Nanobody variants against ribosomal protein bS20

The target was bS20, a small helical protein of the bacterial small ribosomal subunit. Its binding site lay across two helical stretches and an adjoining loop, where hydrophobic side chains sat among lysines and an arginine. The binder was a nanobody of 124 residues.

Target sequence: MAHHKSAIKRIRTEQKARSRNRYYKRRVKEAIKSVLSSQNKEEALENFKRTVSLLDKLVNKRIFHRNKAANRKAKLARYINSLEQ

Starting nanobody: QVQLVESGGGLVQAGGSLRLSCAASGFTDDNYDFAWFRRAPGKEREFVAAIGSILDTTFYTDSVKGRFTISRDHAKNTVSLQMNSLRPEDTAVYYCAARKQGFLNKDPEAYKYWGQGTRVTVSA

Folding the sequences together gives this model.
């Protein structure tokens, strides 16, 4: 009896984690799109700062891998810098 | 010399699927954005979808969201448009276009390179 209740709790915890992870991954995707949908460099930089903050938060929560976040930040930074070229 | 060559068009019934392909060659770097545009008979070219050089970020016009998927194969230098749940109003000549990377731009005049187009006909 205790065996089954422990298994059910684990399943529900895993489902909540997967739903949370999908939510935050969608938030990251939309944040990146906001940088690329900006109308000028000033707006893009503001959206980039929010995207960096979100990525850092998710790395701290262990929802997003540190190396993956660093890669995304670096690519977005290079993009913003190239816009004046 | 930059070239874009589309393929994969054809005749399909409503509700069907097609996959368009755009072979891209002659680009000196990978800092280019690619887009699909379409032109229905008697109408102007309209934006369908774009894929940016940064993180392969995708954008879609509202009427194709959830039905069309743009993707890019960097190793083969191809851009694809998977078109599902096709409707008669999707009937058009579809064009692959490219521009130097930048902010999302839906204006055909912002794109320097163009393919010759591939015809898609969706019958009722």

Residues are numbered sequentially along each chain, without an antibody numbering scheme. In the starting nanobody's CDR2 loop, I54, L55, T57 and F59 covered target residues I32, K33, L36, R72, K75 and Y79. Its CDR3 loop, from Q101 to L104, reached the target's L36, its S38 to N40 loop and the helix around Y79.

All structures and outcomes here came from a structure prediction model, and none was measured in an experiment. In each round, a script mutated the best design so far, called the template, and the variant was compared with it.

Round 1 combined L55P and F103Y and was inferior by the score. In the template, L55 lay against target residues I32, R72 and K75, while F103 sat between the target's loop and its Y79 and L83. The variant could not be placed with confidence. Proline restricts the backbone and tyrosine adds a polar hydroxyl, so either might have been responsible.

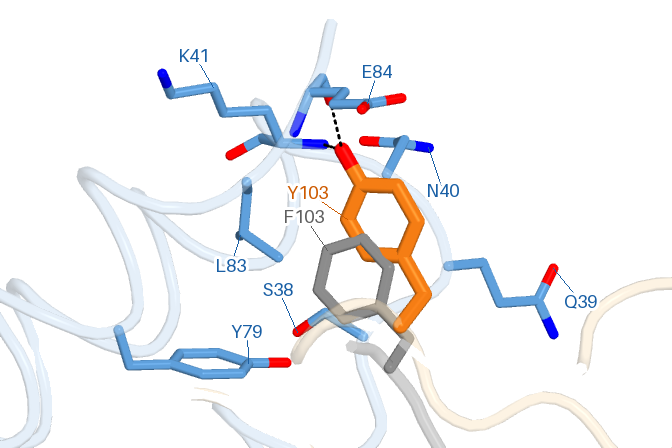
F103Y is shown with the old side chain in gray, the new one in orange and target residues, including S38, N40, Y79 and L83, in blue. Dashes in these pictures mark polar contacts in a single prediction; the description keeps to bonds found in a majority of the models.

Round 2 tried T57D, which was predicted to diminish binding. T57 had rested on the target's K33 and L36, and no reliable arrangement emerged with aspartate. An acid near a lysine can look attractive, but putting a charge beside L36 may have cost more than it returned.

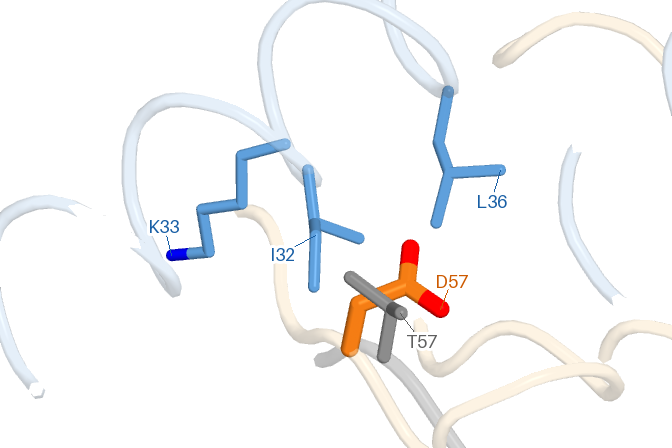
T57D appears beside target residues I32, K33 and L36.

In round 3, L55V was inferior to the template by the score. The modelled complex became uncertain, so the new contacts were unknown. Valine is hydrophobic but shorter than leucine, and it plausibly fell short of the target's I32, R72 and K75.

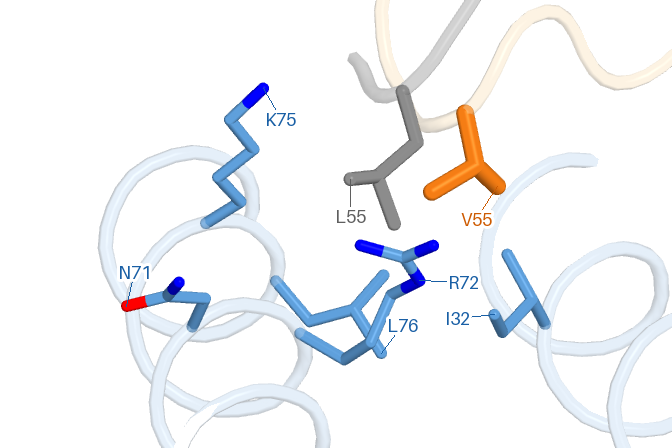
L55V is shown with target residues I32, R72, K75 and L76.

Round 4 made F103I, and predicted binding diminished. The ring of F103 had touched target residues S38, Q39, N40, A44, Y79 and L83, whereas the variant had no dependable placement. Isoleucine branches right next to the backbone, a shape that may have suited this spot poorly.

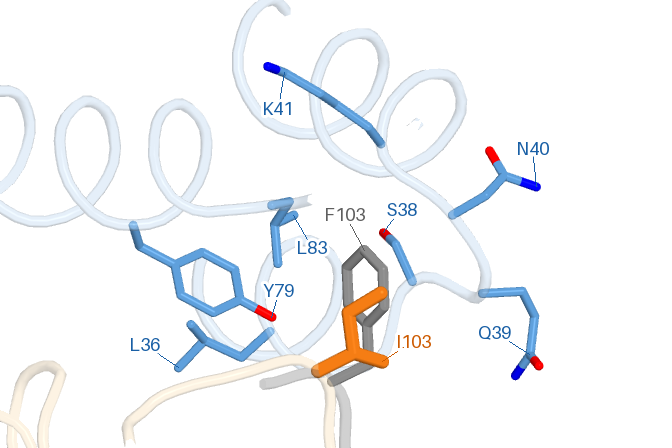
F103I is drawn among target residues including S38, Q39, N40, Y79 and L83.

Round 5 paired F59Y with L104V and came out inferior by the score. F59 had covered the target's K33 and L36, and L104 had formed a backbone-to-backbone hydrogen bond with that same L36. With the variant's position unresolved, the effect of the added hydroxyl could not be separated from that of the shorter side chain.

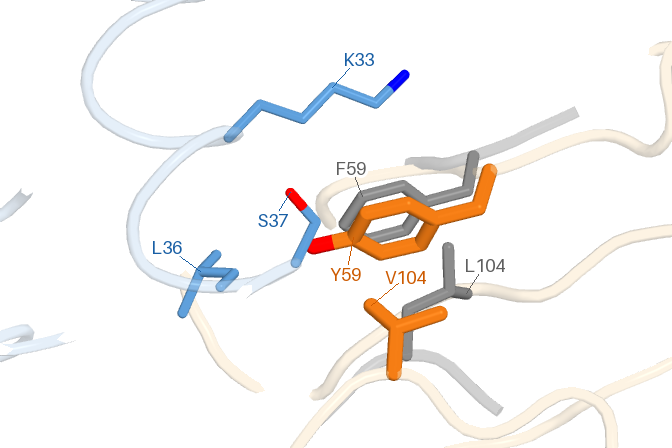
F59Y and L104V appear with target residues K33, L36 and S37.

Round 6 introduced G102W and F103L, which together were predicted to diminish binding. Both original residues had made backbone hydrogen bonds to the target's Y79. Replacing glycine with the largest side chain could have crowded or reshaped this part of CDR3, but the structure was too uncertain to tell, and neither mutation was isolated.

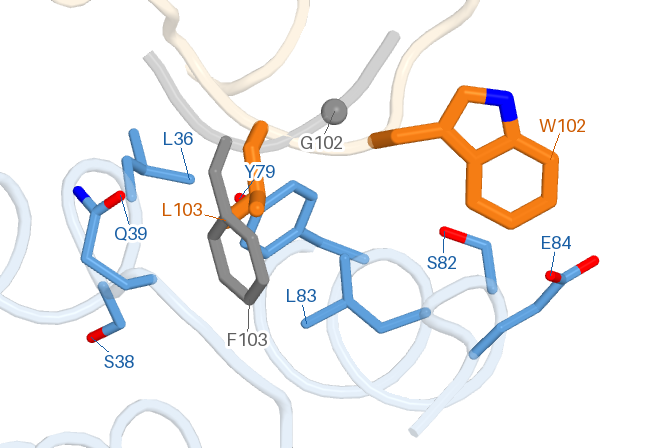
G102W and F103L are shown near target residues L36, Y79, S82 and L83.

In round 7, I54R with L55F was inferior by the score. I54 had lain against the target's L36 and Y79, next to the patch held by the binder's L55. The model settled on no trustworthy complex. A charged arginine on that hydrophobic surface was a possible cause, though the pair gave no verdict on either mutation alone.

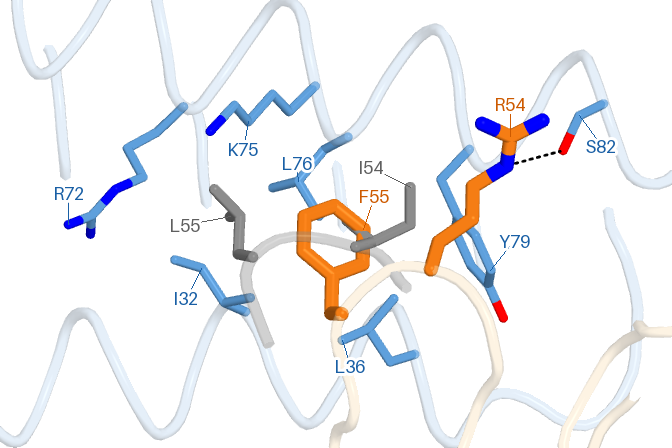
I54R and L55F are drawn with target residues including I32, L36, K75 and Y79.

Round 8 tried G52L, which was predicted to boost binding greatly. Glycine had made no steady contact, while leucine reached the target's L36. The binder's Q101 also gained packing against the target's Y79. The new side chain probably filled a gap and buried more of an exposed hydrophobic residue. G52L was carried into the template.

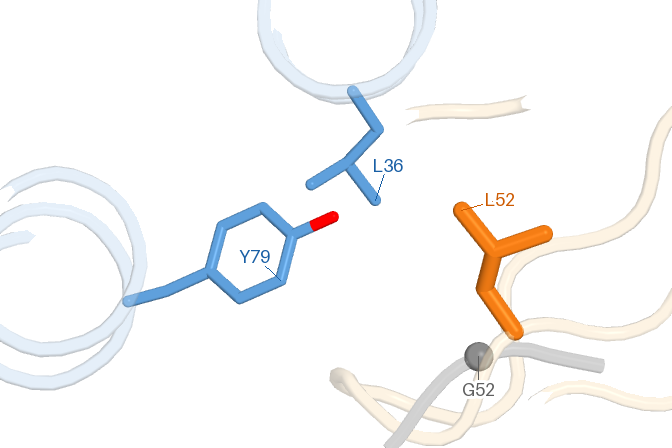
G52L is shown with target residues L36 and Y79.

Round 9 combined F103L and K106T and was superior by the score. At binder position 103, leucine kept contact with the target's S38, N40 and L83 and added L36, while giving up K41, A44 and Y79, including the hydrogen bond to Y79. The binder's I54 gained the target's K75. Position 106 had no steady contact before or after. Further burial of L36 may have helped, but the credit belonged to the pair, and both mutations joined the template.

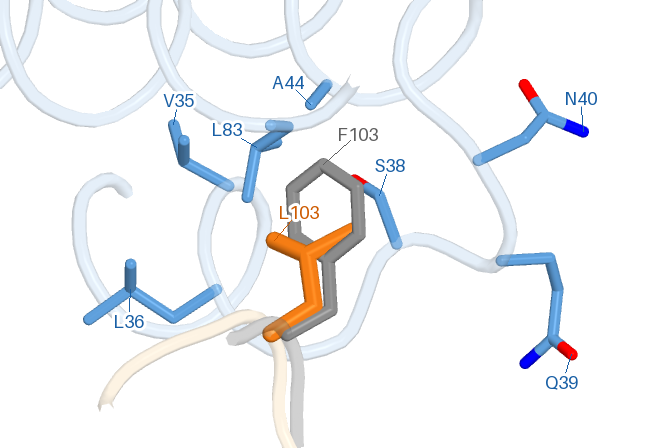
F103L appears among target residues including L36, S38, N40 and L83.

In round 10, F59M was far inferior by the score. F59 had spanned the target's K33, L36 and S37, and with methionine the binder could no longer be positioned reliably. A flexible chain seemed a poor substitute for a broad, rigid ring against this helix.

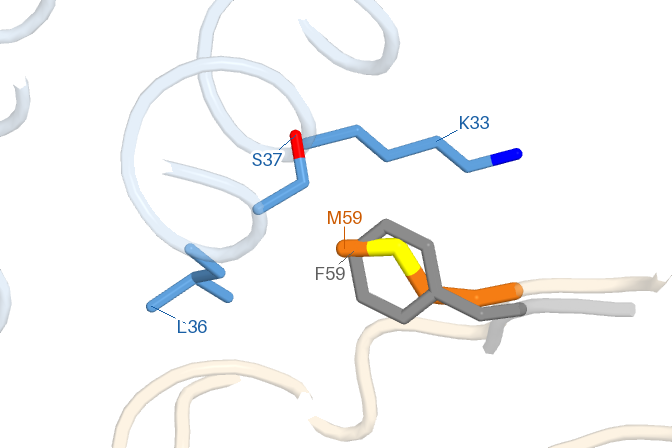
F59M is drawn beside target residues K33, L36 and S37.

Round 11 made L104Q, which was predicted to diminish binding sharply. L104 had supplied a backbone hydrogen bond to the target's L36 and leaned on its S37, whereas glutamine only grazed its S38 and Q39. The binder's L103 picked up the target's Q39, and its I54 lost the target's K75. The leucine side chain may have held the backbone where the hydrogen bond could form.

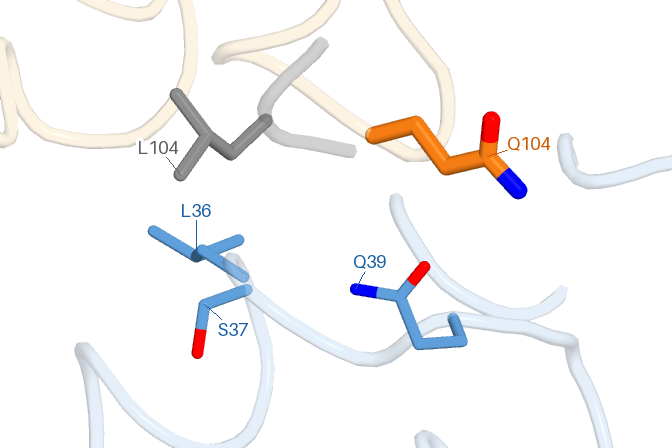
L104Q is shown with target residues L36, S37 and Q39.

Round 12 tested D107P, and the variant was far inferior by the score. Neither residue touched the target steadily, and the loss of contact between the binder's I54 and the target's K75 explained little. Proline might have distorted CDR3 from outside the interface.

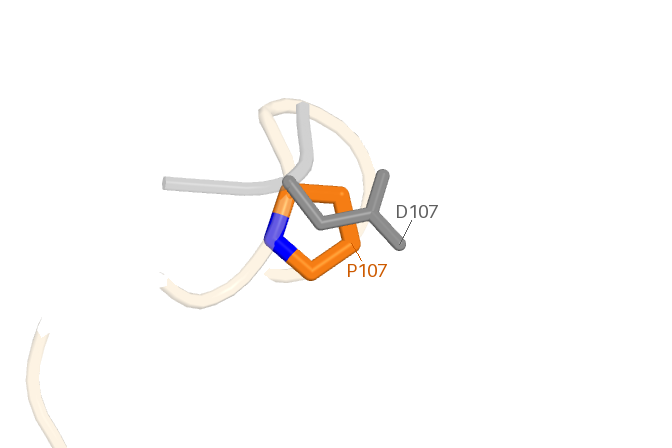
D107P is shown with no target residue close enough to be drawn.

In round 13, I54E was predicted to diminish binding by a wide margin. Glutamate still touched the target's L36 and K75 but lost isoleucine's contact with Y79. Any attraction to the lysine apparently failed to pay for weaker packing and a charge on a hydrophobic surface.

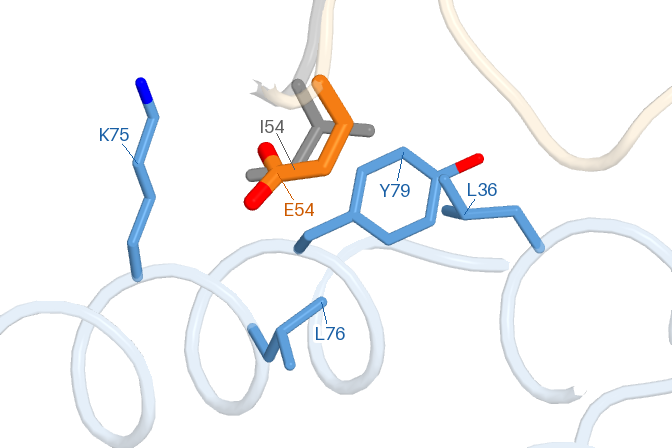
I54E appears with target residues L36, K75, L76 and Y79.

Round 14 brought T58E and L103E together and was inferior by the score. Binder position 58 kept its backbone hydrogen bond to the target's K33. At 103, leucine's packing on target residues L36, S38, N40 and L83 gave way to faint contact with L36, S38 and Y79. The binder's Q101 and G102 also lost their hold on Y79, as did its I54 on the target's K75. These changes pointed toward L103E, although it was not tested alone.

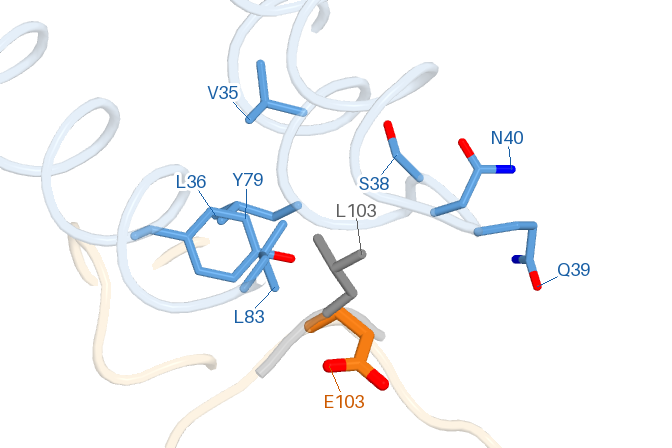
L103E is drawn among target residues including L36, S38, Y79 and L83.

Round 15 paired L55V with F59Y, and predicted binding diminished steeply. In this template L55 touched the target's I32, and F59 its K33, L36 and S37. The variant yielded no credible interface. Both mutations had appeared in earlier inferior variants, and the improved template did not rescue them as a pair.

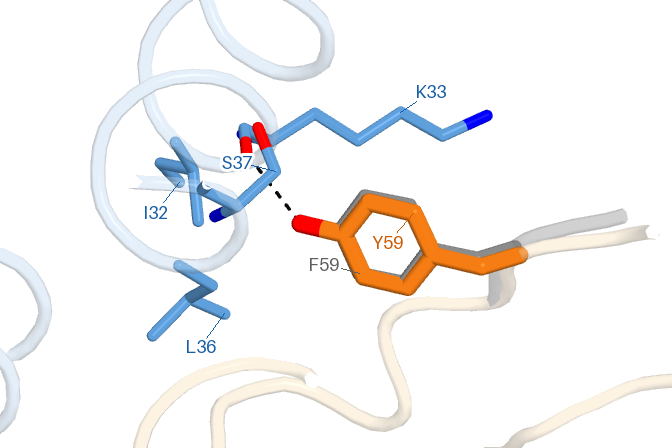
F59Y is shown beside target residues I32, K33, L36 and S37.

In round 16, T57I was about level with the template by the score. Isoleucine retained threonine's contacts with the target's K33 and L36 and added I32. The extra contact brought no clear benefit, so the template kept T57.

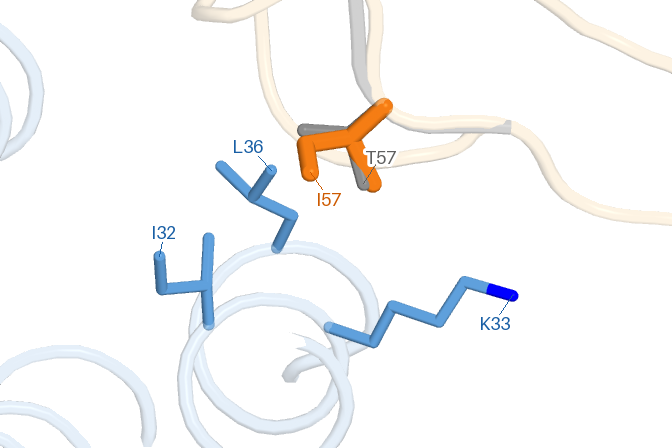
T57I appears with target residues I32, K33 and L36.

Round 17 tried F59L, which was far inferior by the score. The ring's packing on the target's K33, L36 and S37 gave way to an uncertain complex. Taken with F59M, this suggested that the position needed phenylalanine's size and flat shape as well as its hydrophobicity.

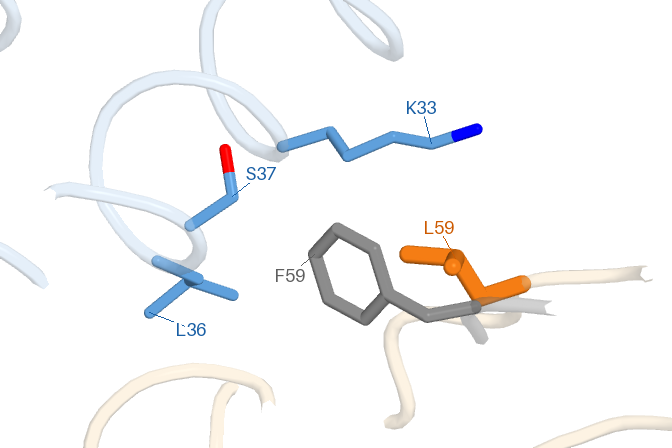
F59L is drawn with target residues K33, L36 and S37.

Round 18 made L55F on its own, and it was predicted to boost binding. Where leucine had touched only the target's I32, phenylalanine also reached R72, K75 and L76. The larger ring appeared to bridge the two helices, probably using the hydrocarbon stems of arginine and lysine as packing surface. L55F entered the template. Its different showing in round 7 could have reflected I54R or the earlier template.

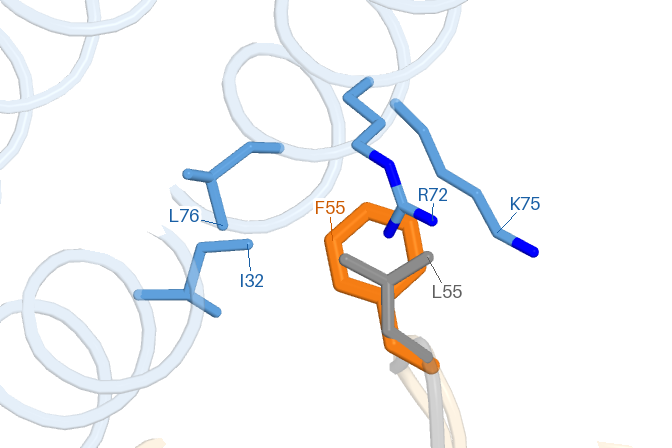
L55F is shown among target residues I32, R72, K75 and L76.

Round 19 combined F55E and F59Q and was far inferior by the score. One ring had covered the target's I32, R72, K75 and L76, and the other its K33, L36 and S37. With polar side chains in their place, the model found no convincing fit. Lost hydrophobic packing was the likely reason, with each mutation's share unknown.

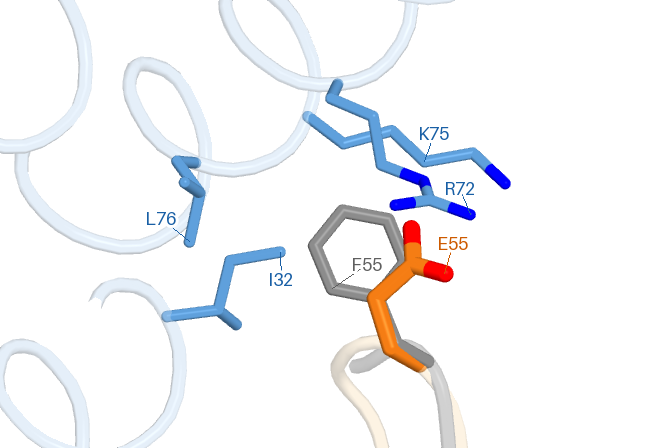
F55E appears beside target residues I32, R72, K75 and L76.

The best design overall was the template from round 18, carrying G52L, L55F, F103L and K106T. It was far superior to the starting nanobody by the score, and its interface was predicted with confidence.

Final nanobody: QVQLVESGGGLVQAGGSLRLSCAASGFTDDNYDFAWFRRAPGKEREFVAAILSIFDTTFYTDSVKGRFTISRDHAKNTVSLQMNSLRPEDTAVYYCAARKQGLLNTDPEAYKYWGQGTRVTVSA

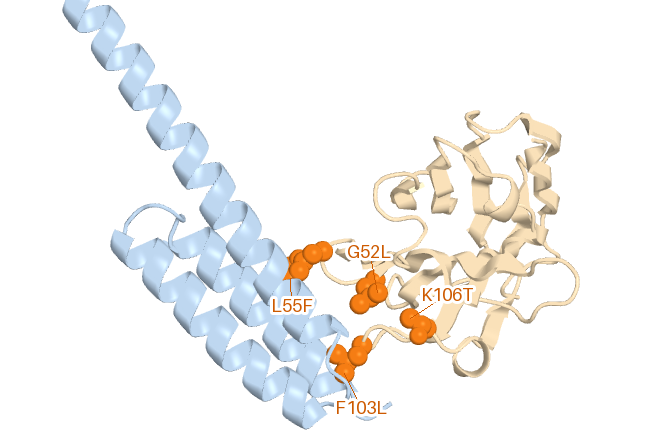
The whole final complex is shown with the target in pale blue, the binder in pale orange and the side chains that differ from the start as orange spheres.

The predictions favored a binder that surrounded the target's L36 with mostly hydrophobic side chains. In CDR2, that meant leucine at 52, isoleucine at 54 reaching across to the target's Y79, and phenylalanine at 59, with another phenylalanine at 55 spanning the neighboring helices. Binder position 57 accepted threonine or isoleucine. In CDR3, the favored design had leucine at 103, adopted together with T106, between the target's L36, loop and L83. It also kept leucine at 104 and rested Q101 on the target's Y79. Backbone hydrogen bonds from binder residues 58, 102 and 104 to the target's K33, Y79 and L36, respectively, completed the interface.

The predictions disfavored valine at binder position 55, methionine or leucine at 59, glutamine at 104, proline at 107 and, in the starting design, isoleucine at 103. Every variant that added an acidic residue at the interface was also inferior, despite the positive charges around the site. As modelled, this target was best served by uncharged side chains large enough, and suitably shaped, to cover its hydrophobic surface.